# Fitting a helical minibinder to a DUF306 protein

The surface our binder covers is a patch of beta strand and the loops around it, on a DUF306 domain-containing protein from Corynebacterium. The strands present valine, methionine and a few polar side chains, while one long loop offers a proline, another methionine and exposed backbone.

Target sequence: MRRALPAASLLVLTACAPAPSWQVVSVRADEDLPATKMSPARVRIDDHSFAGTTGCADISGVYDGDTDVTLSQVQVGDPGDCAGWARHTHDQLTELIVDGAALHLTRPADYELVLVDADGRTVRLMR

Starting binder, 64 residues: SVDDYSPYVLLYYIRQYYKIVRRNPALTGFIAQGKKYLKALERGGADPEILREARRFIRKMEAV

Predicted complex (target, then binder):
């Protein structure tokens, strides 16, 4: 008797990996102050676009450049009655992530991104 | 959930909690929070190097 081969294993191999998801671990005016709470904000970054959440609202946009990046098409949803730490995080992020923002991107490690604006404010992301 | 964060994120916060406790040893609540993150690293089977560093920061906080 011939053994029937299962065909299901090929579907696993064809799945595209989702774009890497980055956790926002800090949004700081002063890099030396330690983060006290885990941020609710996360973004996926893929080929000059980003999309995610501030913890209160959807946020998305595109960027141009590699080290010196300029943001465009920034969309921020309505935070509604979001409050507390999530609203604080949302407000800090949306002050920095705006249309036309110019940011300097560094990569201290494969799992770490740091964005710095002209005023020295930072967003640190980790995966 | 704490278990949904990458090991690098959890280690980052444990290190931040050490920086806080070093400056103000009375803030022992950050030691407890760091231990919760260490347990999550252990449950997730984090790389031995990450576990060693997380445990090192916990020990440093306890010794302050």

The binder's first helix lies across the target's strand residues Q23, V25, R124 and M126 and follows its loop from P34 to S39. The binder's N-terminal loop and second helix touch the edges of this patch.

All structures and outcomes here are predictions from a structural model, plausible but untested by experiment. Each trial mutates the current lead, initially the starting binder, and is compared with it.

## Trial 1: Y8->E and Y37->L

Binder Y8, in the first helix, rests against the target's Y111. Binder Y37, in the second, rests against the target's M38. If the binder undergoes Y8->E and Y37->L, its complex with the target is predicted to form less readily.

E8 still reaches Y111, but L37 only grazes M38. Losing either aromatic ring could be responsible, and both mutations are dropped.

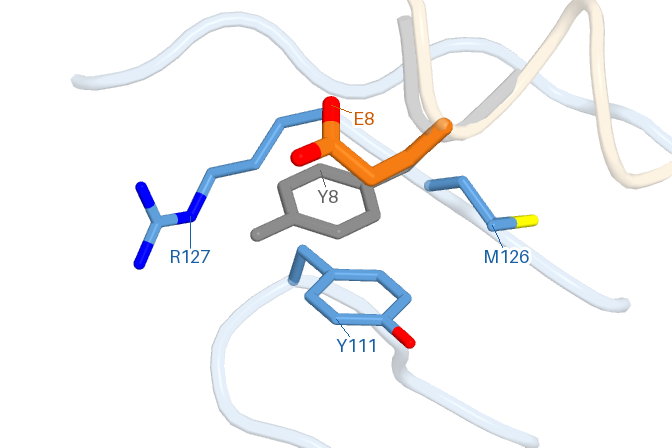
Y8->E near target Y111, M126 and R127, with the old side chain in gray, the new one in orange and target residues in blue. These views use one predicted model apiece and draw its polar contacts as dashes; the text follows the consensus of the predictions, so the two can differ.

## Trial 2: V21->I and F30->Y

Binder V21, in the first helix, has no lasting contact with the target, while F30, in the second, leans on the target's T36. Should V21->I and F30->Y be made, recognition of the target is expected to continue about unaltered.

I21 also stays clear of the target, and Y30 only brushes T36. These conservative changes seem too peripheral to matter much, and neither is kept.

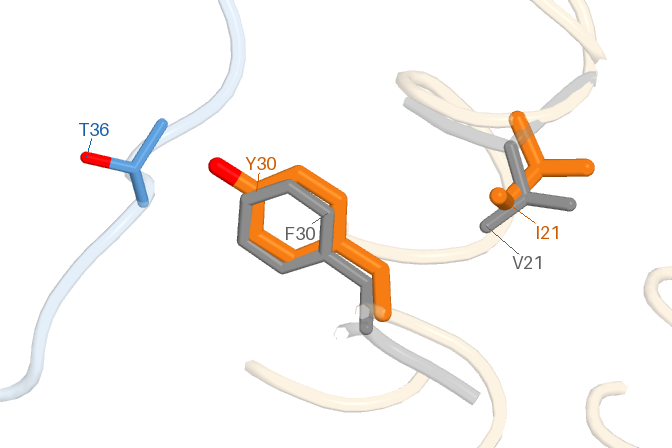
F30->Y and V21->I, shown with target T36.

## Trial 3: Y5->W and Y13->M

Binder Y5, in the N-terminal loop, touches the target's Q23 and M38. Binder Y13, in the first helix, lies against target V25, K37 and M38 and hydrogen-bonds to the backbone of V25, K37 and S39. Carrying Y5->W and Y13->M, the binder is predicted to be essentially unchanged in binding.

W5 retains M38, and M13 retains K37 and M38 without the hydrogen bonds. Binder Y17 gains a backbone hydrogen bond to target T36, while binder Y37 leaves M38. Large, greasy replacements may preserve enough of the fit, but the lead stays as it is.

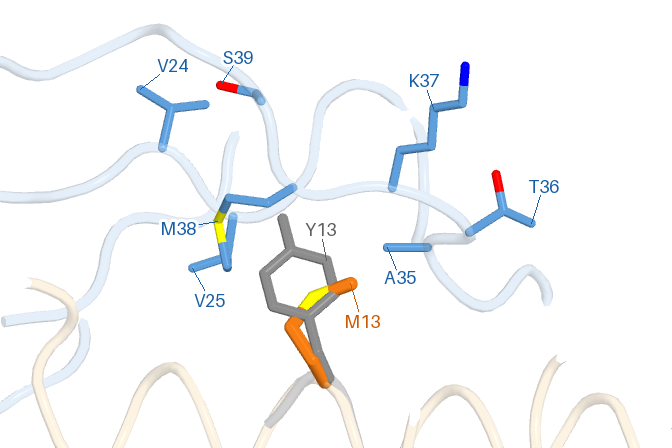
Y13->M beside target V25, K37, M38 and S39.

## Trial 4: Q16->I

Binder Q16, in the first helix, sits against the target's P34 and A35. Bottom line on Q16->I: poorer predicted binding.

I16 touches only P34, and binder K19 and I20 lose their contact with that proline. New contacts from binder Y13 and Y17 to target T36 apparently fail to compensate. A stiff, branched side chain may fit this loop less well than flexible glutamine, so Q16 stays.

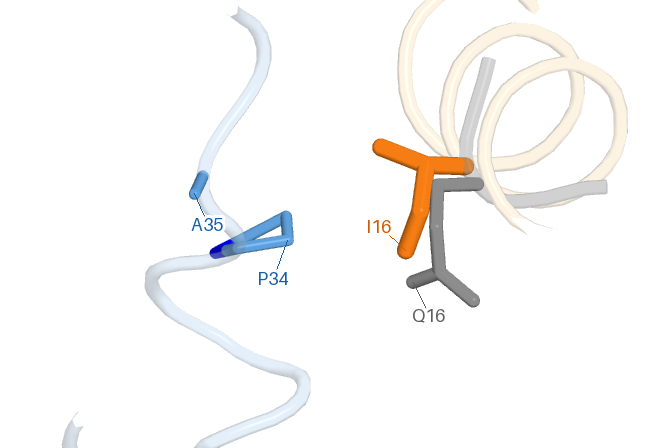
Q16->I next to target P34 and A35.

## Trial 5: Y8->H and K19->R

Binder Y8 contacts the target's Y111, and K19, farther along the same helix, contacts the target's P34. Y8->H with K19->R, versus the current lead: predicted to bind better.

H8 keeps a ring against Y111. R19 stays on P34 and adds a hydrogen bond to the backbone of target D32, although binder Q16 slips off P34. Arginine's long reach and hydrogen-bond donors plausibly suit this loop, but either mutation could account for the gain. Both enter the new lead.

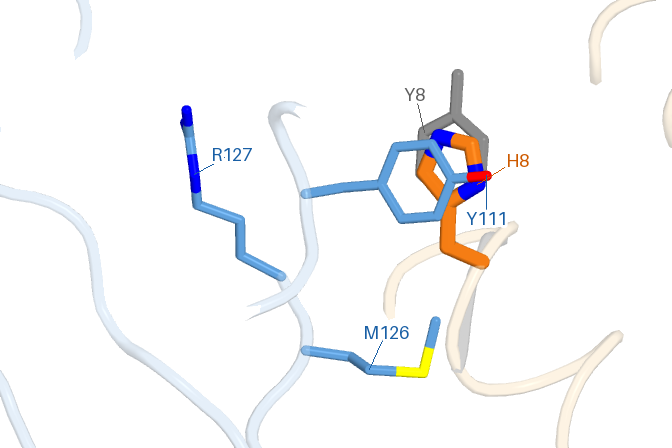
Y8->H near target Y111, M126 and R127.

## Trial 6: V9->A and Y13->Q

Binder V9 nestles among the target's Q23, V25 and M126. Y13, a helical turn away, covers target V25, K37 and M38 and hydrogen-bonds to the backbone of S39. If the binder undergoes V9->A and Y13->Q, the modelled complex forms less readily.

A9 touches Q23 and M38 but misses V25 and M126. Q13 touches M38 and bonds to the V25 backbone, while binder R19 loses target D32 and P34. Shrinking both side chains probably leaves the hydrophobic center underfilled. The pair is discarded.

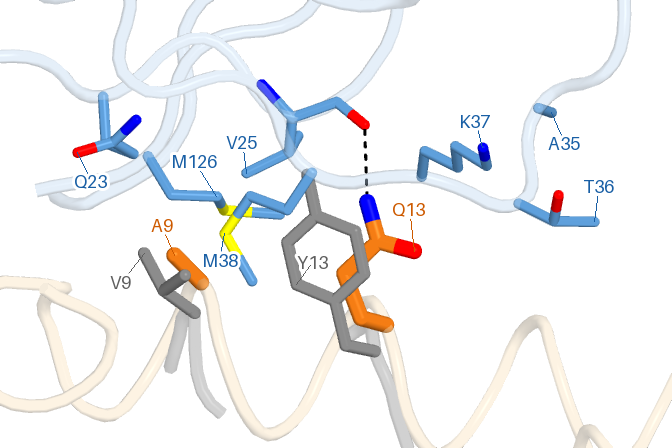
V9->A and Y13->Q among target Q23, V25, K37, M38 and M126.

## Trial 7: Y13->F

This mutation removes just the hydroxyl of binder Y13, which touches target V25, K37 and M38 and bonds to the S39 backbone. Should Y13->F be made, predicted recognition of the target stays about the same.

F13 gives up the hydrogen bond, keeps the other contacts and adds target A35. This suggests that nonpolar bulk matters more here than the hydroxyl. The lead retains Y13.

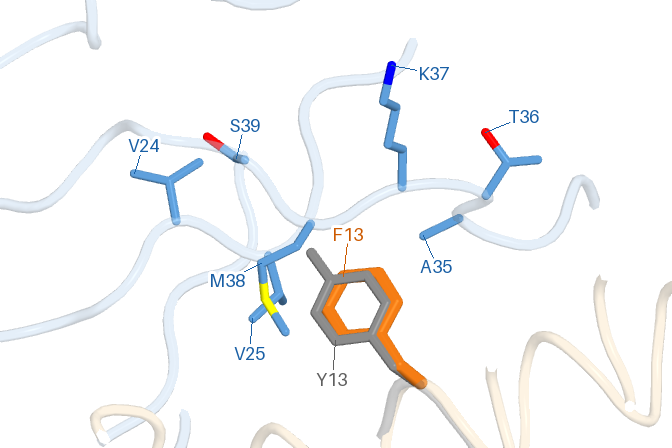
Y13->F beside target V25, A35, K37, M38 and S39.

## Trial 8: H8->L and Y13->L

Binder H8 meets the target's Y111, and Y13 spans target V25, K37 and M38 while bonding to S39. Carrying H8->L and Y13->L, the binder is predicted to be severely impaired in binding.

The model cannot place this variant on the target with any certainty, so there are no new contacts to interpret. Leucine may lack the shape or reach needed at one site or both. Neither mutation is kept.

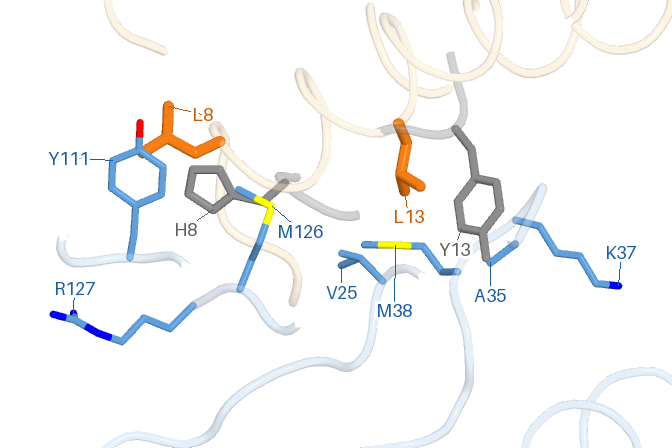
H8->L and Y13->L, shown with target V25, K37, M38 and Y111.

## Trial 9: Y5->N and L10->V

Binder Y5 lies against the target's Q23 and M38, while L10, in the first helix, only skims M38. Bottom line on Y5->N and L10->V: much poorer predicted binding.

Again, no reliable arrangement of the complex emerges. Small, polar asparagine may leave M38 uncovered, or valine, which favors helices less than leucine, may unsettle the binder. The lead is unchanged.

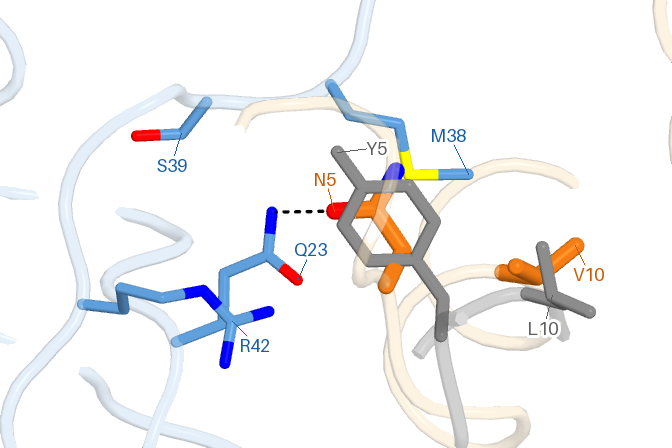
Y5->N and L10->V, shown with target Q23, M38, S39 and R42.

## Trial 10: I20->A

Binder I20, in the first helix, presses against the target's P34 and T36. I20->A versus the current lead: better binding is predicted.

A20 makes only glancing contact with those residues, but binder Y13 and Y17 now both settle against T36. A smaller side chain likely lets the target loop sit more comfortably along the helix, and alanine is also a good helix former. A20 joins the lead.

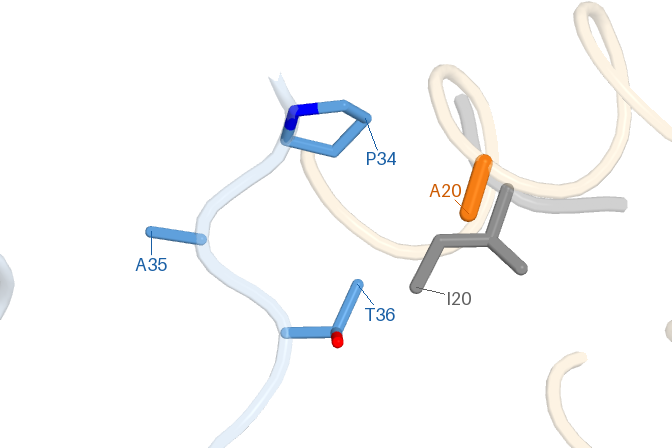
I20->A facing target P34, A35 and T36.

## Trial 11: A20->L

Binder A20 sits just within reach of the target's P34 and T36. If the binder undergoes A20->L, the complex is expected to form less readily.

L20 makes firm contact with both, and binder R23 bonds to the backbone of target D32. However, binder Y13 loses target T36, Q16 loses A35, and R23 loses P34. With both isoleucine and leucine trailing alanine, bulk here seems to act as a wedge that costs the neighbors their contacts. A20 stays.

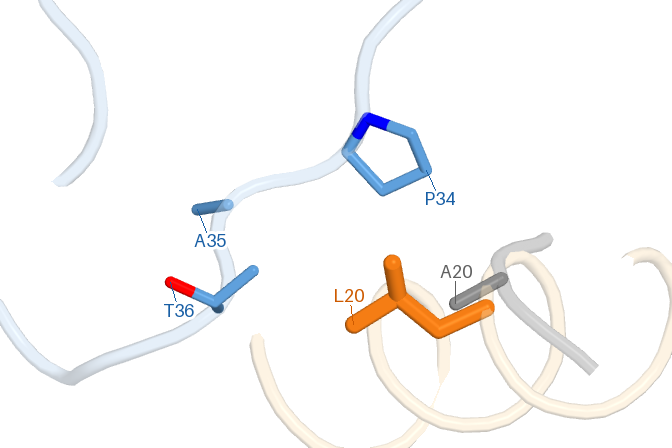
A20->L facing target P34, A35 and T36.

## Trial 12: Y12->E and F30->Y

Binder Y12, in the first helix, lies across the target's V25, R124 and M126 and hydrogen-bonds to its S26. Binder F30 touches target T36. Should Y12->E and F30->Y be made, recognition of the target is predicted to deteriorate.

E12 keeps V25 and M126 and forms a salt bridge with R124, but loses S26. Y30 keeps T36 and bonds to the target's P34 backbone, while binder Y13 slips off target T36 and K37. F30->Y was tolerated in trial 2, in another context, so suspicion falls on E12: a salt bridge may be poor compensation for a broad ring. Both are dropped.

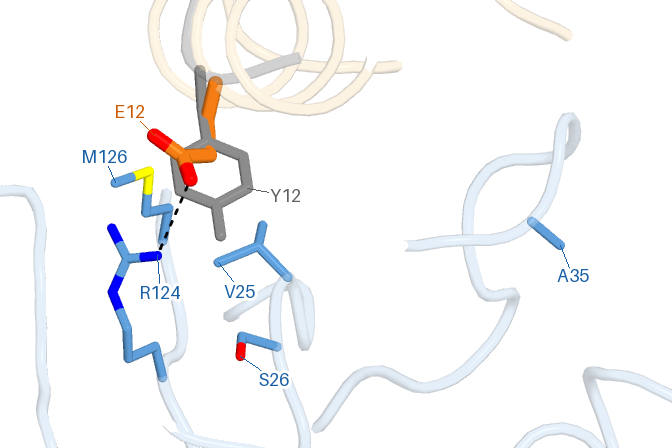
Y12->E near target V25, S26, R124 and M126.

## Trial 13: Y12->V

Here binder Y12 changes alone, from its seat on target V25, S26, R124 and M126. Carrying Y12->V, the binder is greatly impaired in predicted binding.

V12 touches V25 and M126 but reaches neither R124 nor S26. Farther along, binder R19 loses its backbone bond to target E31, and binder R23 leaves target P34. Hydrophobicity alone appears insufficient here, with tyrosine's length and polar tip probably needed to span the strands. Y12 remains.

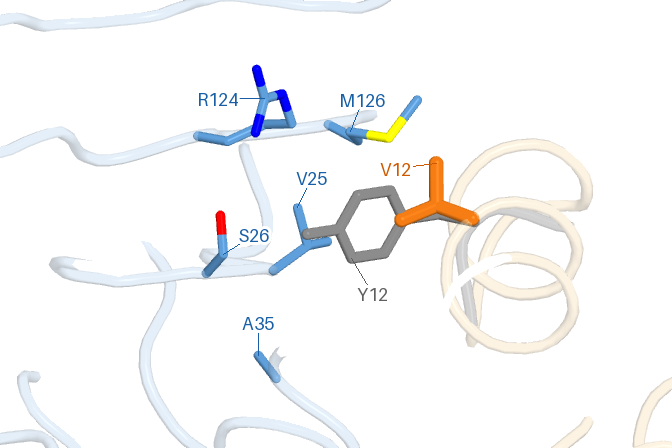
Y12->V near target V25, S26, R124 and M126.

## Trial 14: H8->E and Q16->E

Binder H8 touches the target's Y111, and Q16 touches the target's A35. Bottom line on H8->E and Q16->E: far poorer binding is expected.

E8 stays on Y111, while E16 shifts to target P34. Binder Y13, R19 and R23 lose target T36, E31 and P34, respectively. The target's acidic E31 and D32 might repel E16, but E8 also appeared in the setback of trial 1, so the blame cannot be assigned. Neither is kept.

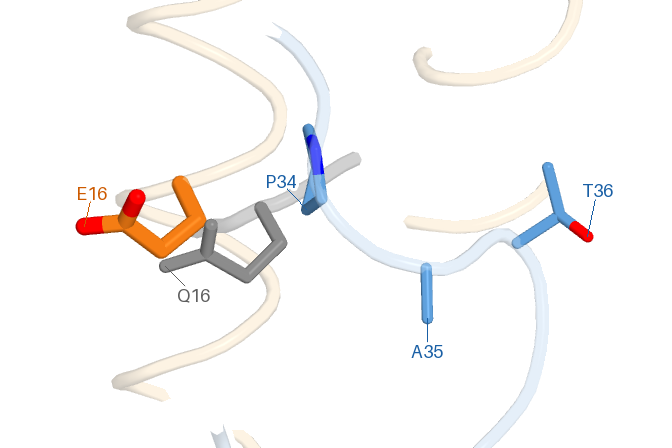
Q16->E next to target P34, A35 and T36.

## Trial 15: Y5->L and Y13->L

Binder Y5 contacts the target's Q23 and M38. Y13 now touches target V25, T36, K37 and M38, with backbone hydrogen bonds to V25 and S39. Y5->L with Y13->L, versus the current lead: predicted to be far worse.

Each leucine holds only M38, and binder V9 and Y37 lose that methionine. Leucine is probably too short to bridge strand and loop as the rings do, though the two effects cannot be separated. Both tyrosines stay.

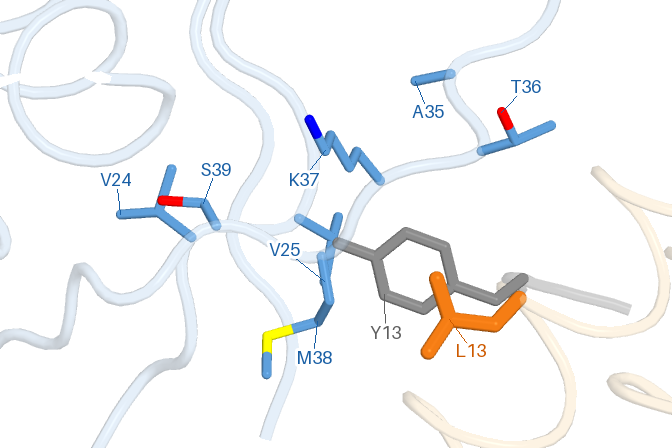
Y13->L beside target V25, T36, K37, M38 and S39.

## Trial 16: Y5->M and H8->I

Binder Y5 rests on the target's Q23 and M38, and H8 on its Y111. If the binder undergoes Y5->M and H8->I, the complex is predicted to form much less readily.

M5 retains only M38, while I8 touches Y111 and adds target M126. Binder V9 loses Q23 and M38, and R19 loses its bond to target D32. Replacing both rings may shift how the start of the helix sits. The pair is set aside.

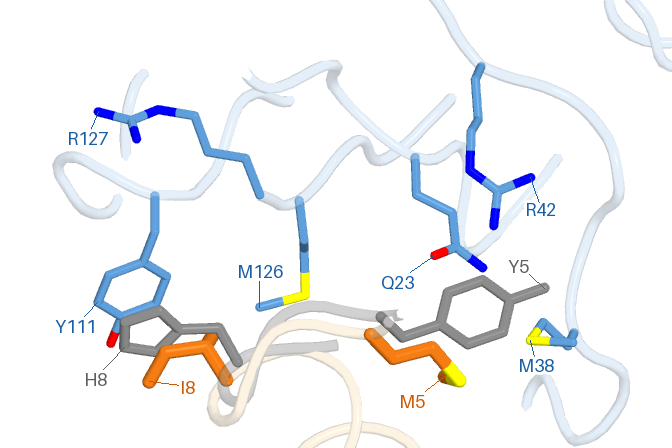
Y5->M and H8->I near target Q23, M38, Y111 and M126.

## Trial 17: Y12->M and Y13->M

Binder Y12 covers target V25, R124 and M126 and bonds to S26. Its neighbor Y13 covers V25 and the T36 to M38 stretch, with backbone bonds to V25 and S39. Should Y12->M and Y13->M be made, modelled recognition of the target deteriorates sharply.

M12 holds only M126, and M13 holds T36, K37 and M38. Neither touches V25 or keeps a hydrogen bond. Since M13 was tolerated in trial 3, on an earlier lead, losing Y12 is the likelier cause, perhaps compounded by the second change. Both are rejected.

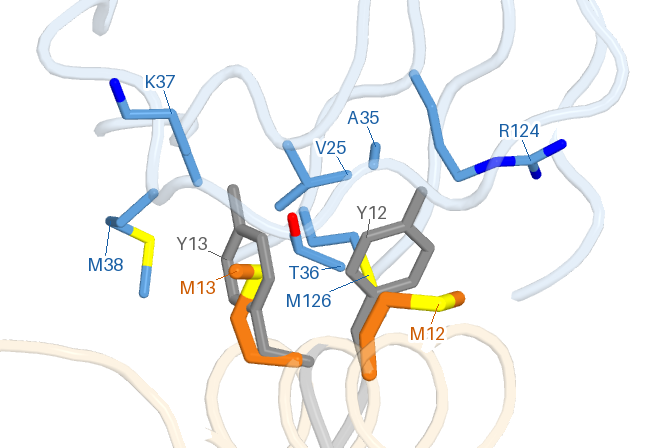
Y12->M and Y13->M among target V25, T36, K37, M38, R124 and M126.

## Trial 18: R19->Q and Y37->H

Binder R19 touches the target's P34 and bonds to the backbone of its E31 and D32. Binder Y37 touches target M38. Carrying R19->Q and Y37->H, the binder is expected to be roughly unchanged in binding.

Q19 keeps P34 without the hydrogen bonds, and H37 keeps M38, though binder V9 loses it. Arginine's bonds thus look dispensable in this setting, a caution against crediting them for trial 5. The lead is retained.

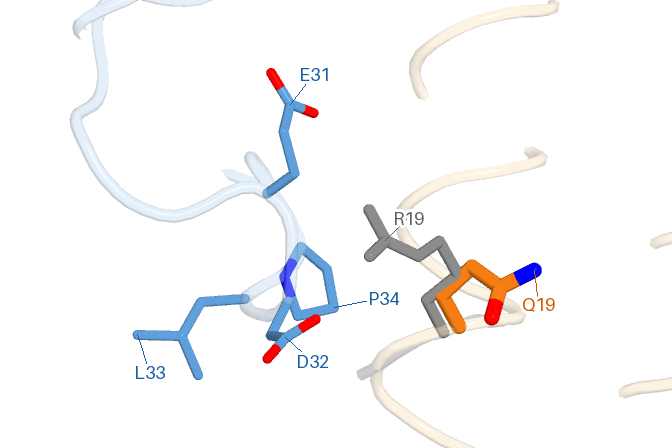
R19->Q beside target E31, D32, L33 and P34.

## The resulting binder

The best design is the lead from trial 10, carrying Y8->H, K19->R and I20->A. It is predicted to bind far better than the starting binder, with a confidently modelled interface.

Final sequence: SVDDYSPHVLLYYIRQYYRAVRRNPALTGFIAQGKKYLKALERGGADPEILREARRFIRKMEAV

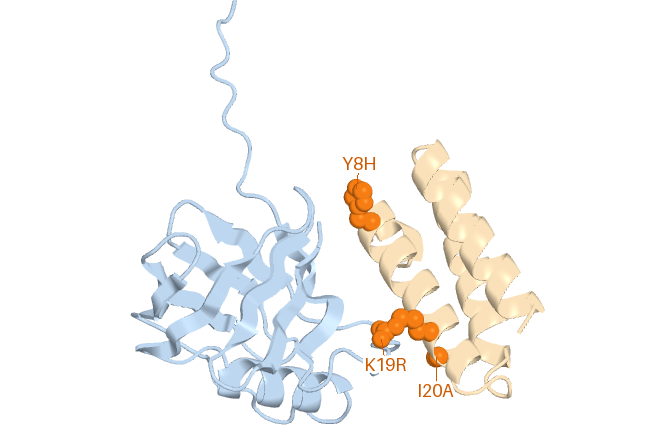
The whole final complex, with the target in pale blue, the binder in pale orange and side chains that differ from the start as orange spheres.

## What this target wants

The predictions favor a helix anchored by aromatic side chains at binder positions 12 and 13. Tyrosine at 12 spans the target's V25, S26, R124 and M126, and every replacement tried fares worse, alone or paired. Position 13 takes tyrosine or phenylalanine against target V25 and M38. Methionine passes there in one pairing, while variants with leucine or glutamine fall behind.

Around this center, the predictions favor valine at binder position 9, a large aromatic at 5 over target M38, and histidine at 8 against target Y111. This evidence comes from paired mutations, but it argues against aliphatic replacements at 5 or 8 and glutamate at 8.

Along the target's P34 to T36 loop, the modelled preference is for room to settle: alanine at binder position 20 rather than isoleucine or leucine, and glutamine at 16 rather than isoleucine or, less certainly, glutamate. Binder positions 19, 30 and 37 appear more forgiving, accepting glutamine, tyrosine and histidine, respectively, in the pairings that left predicted binding unchanged.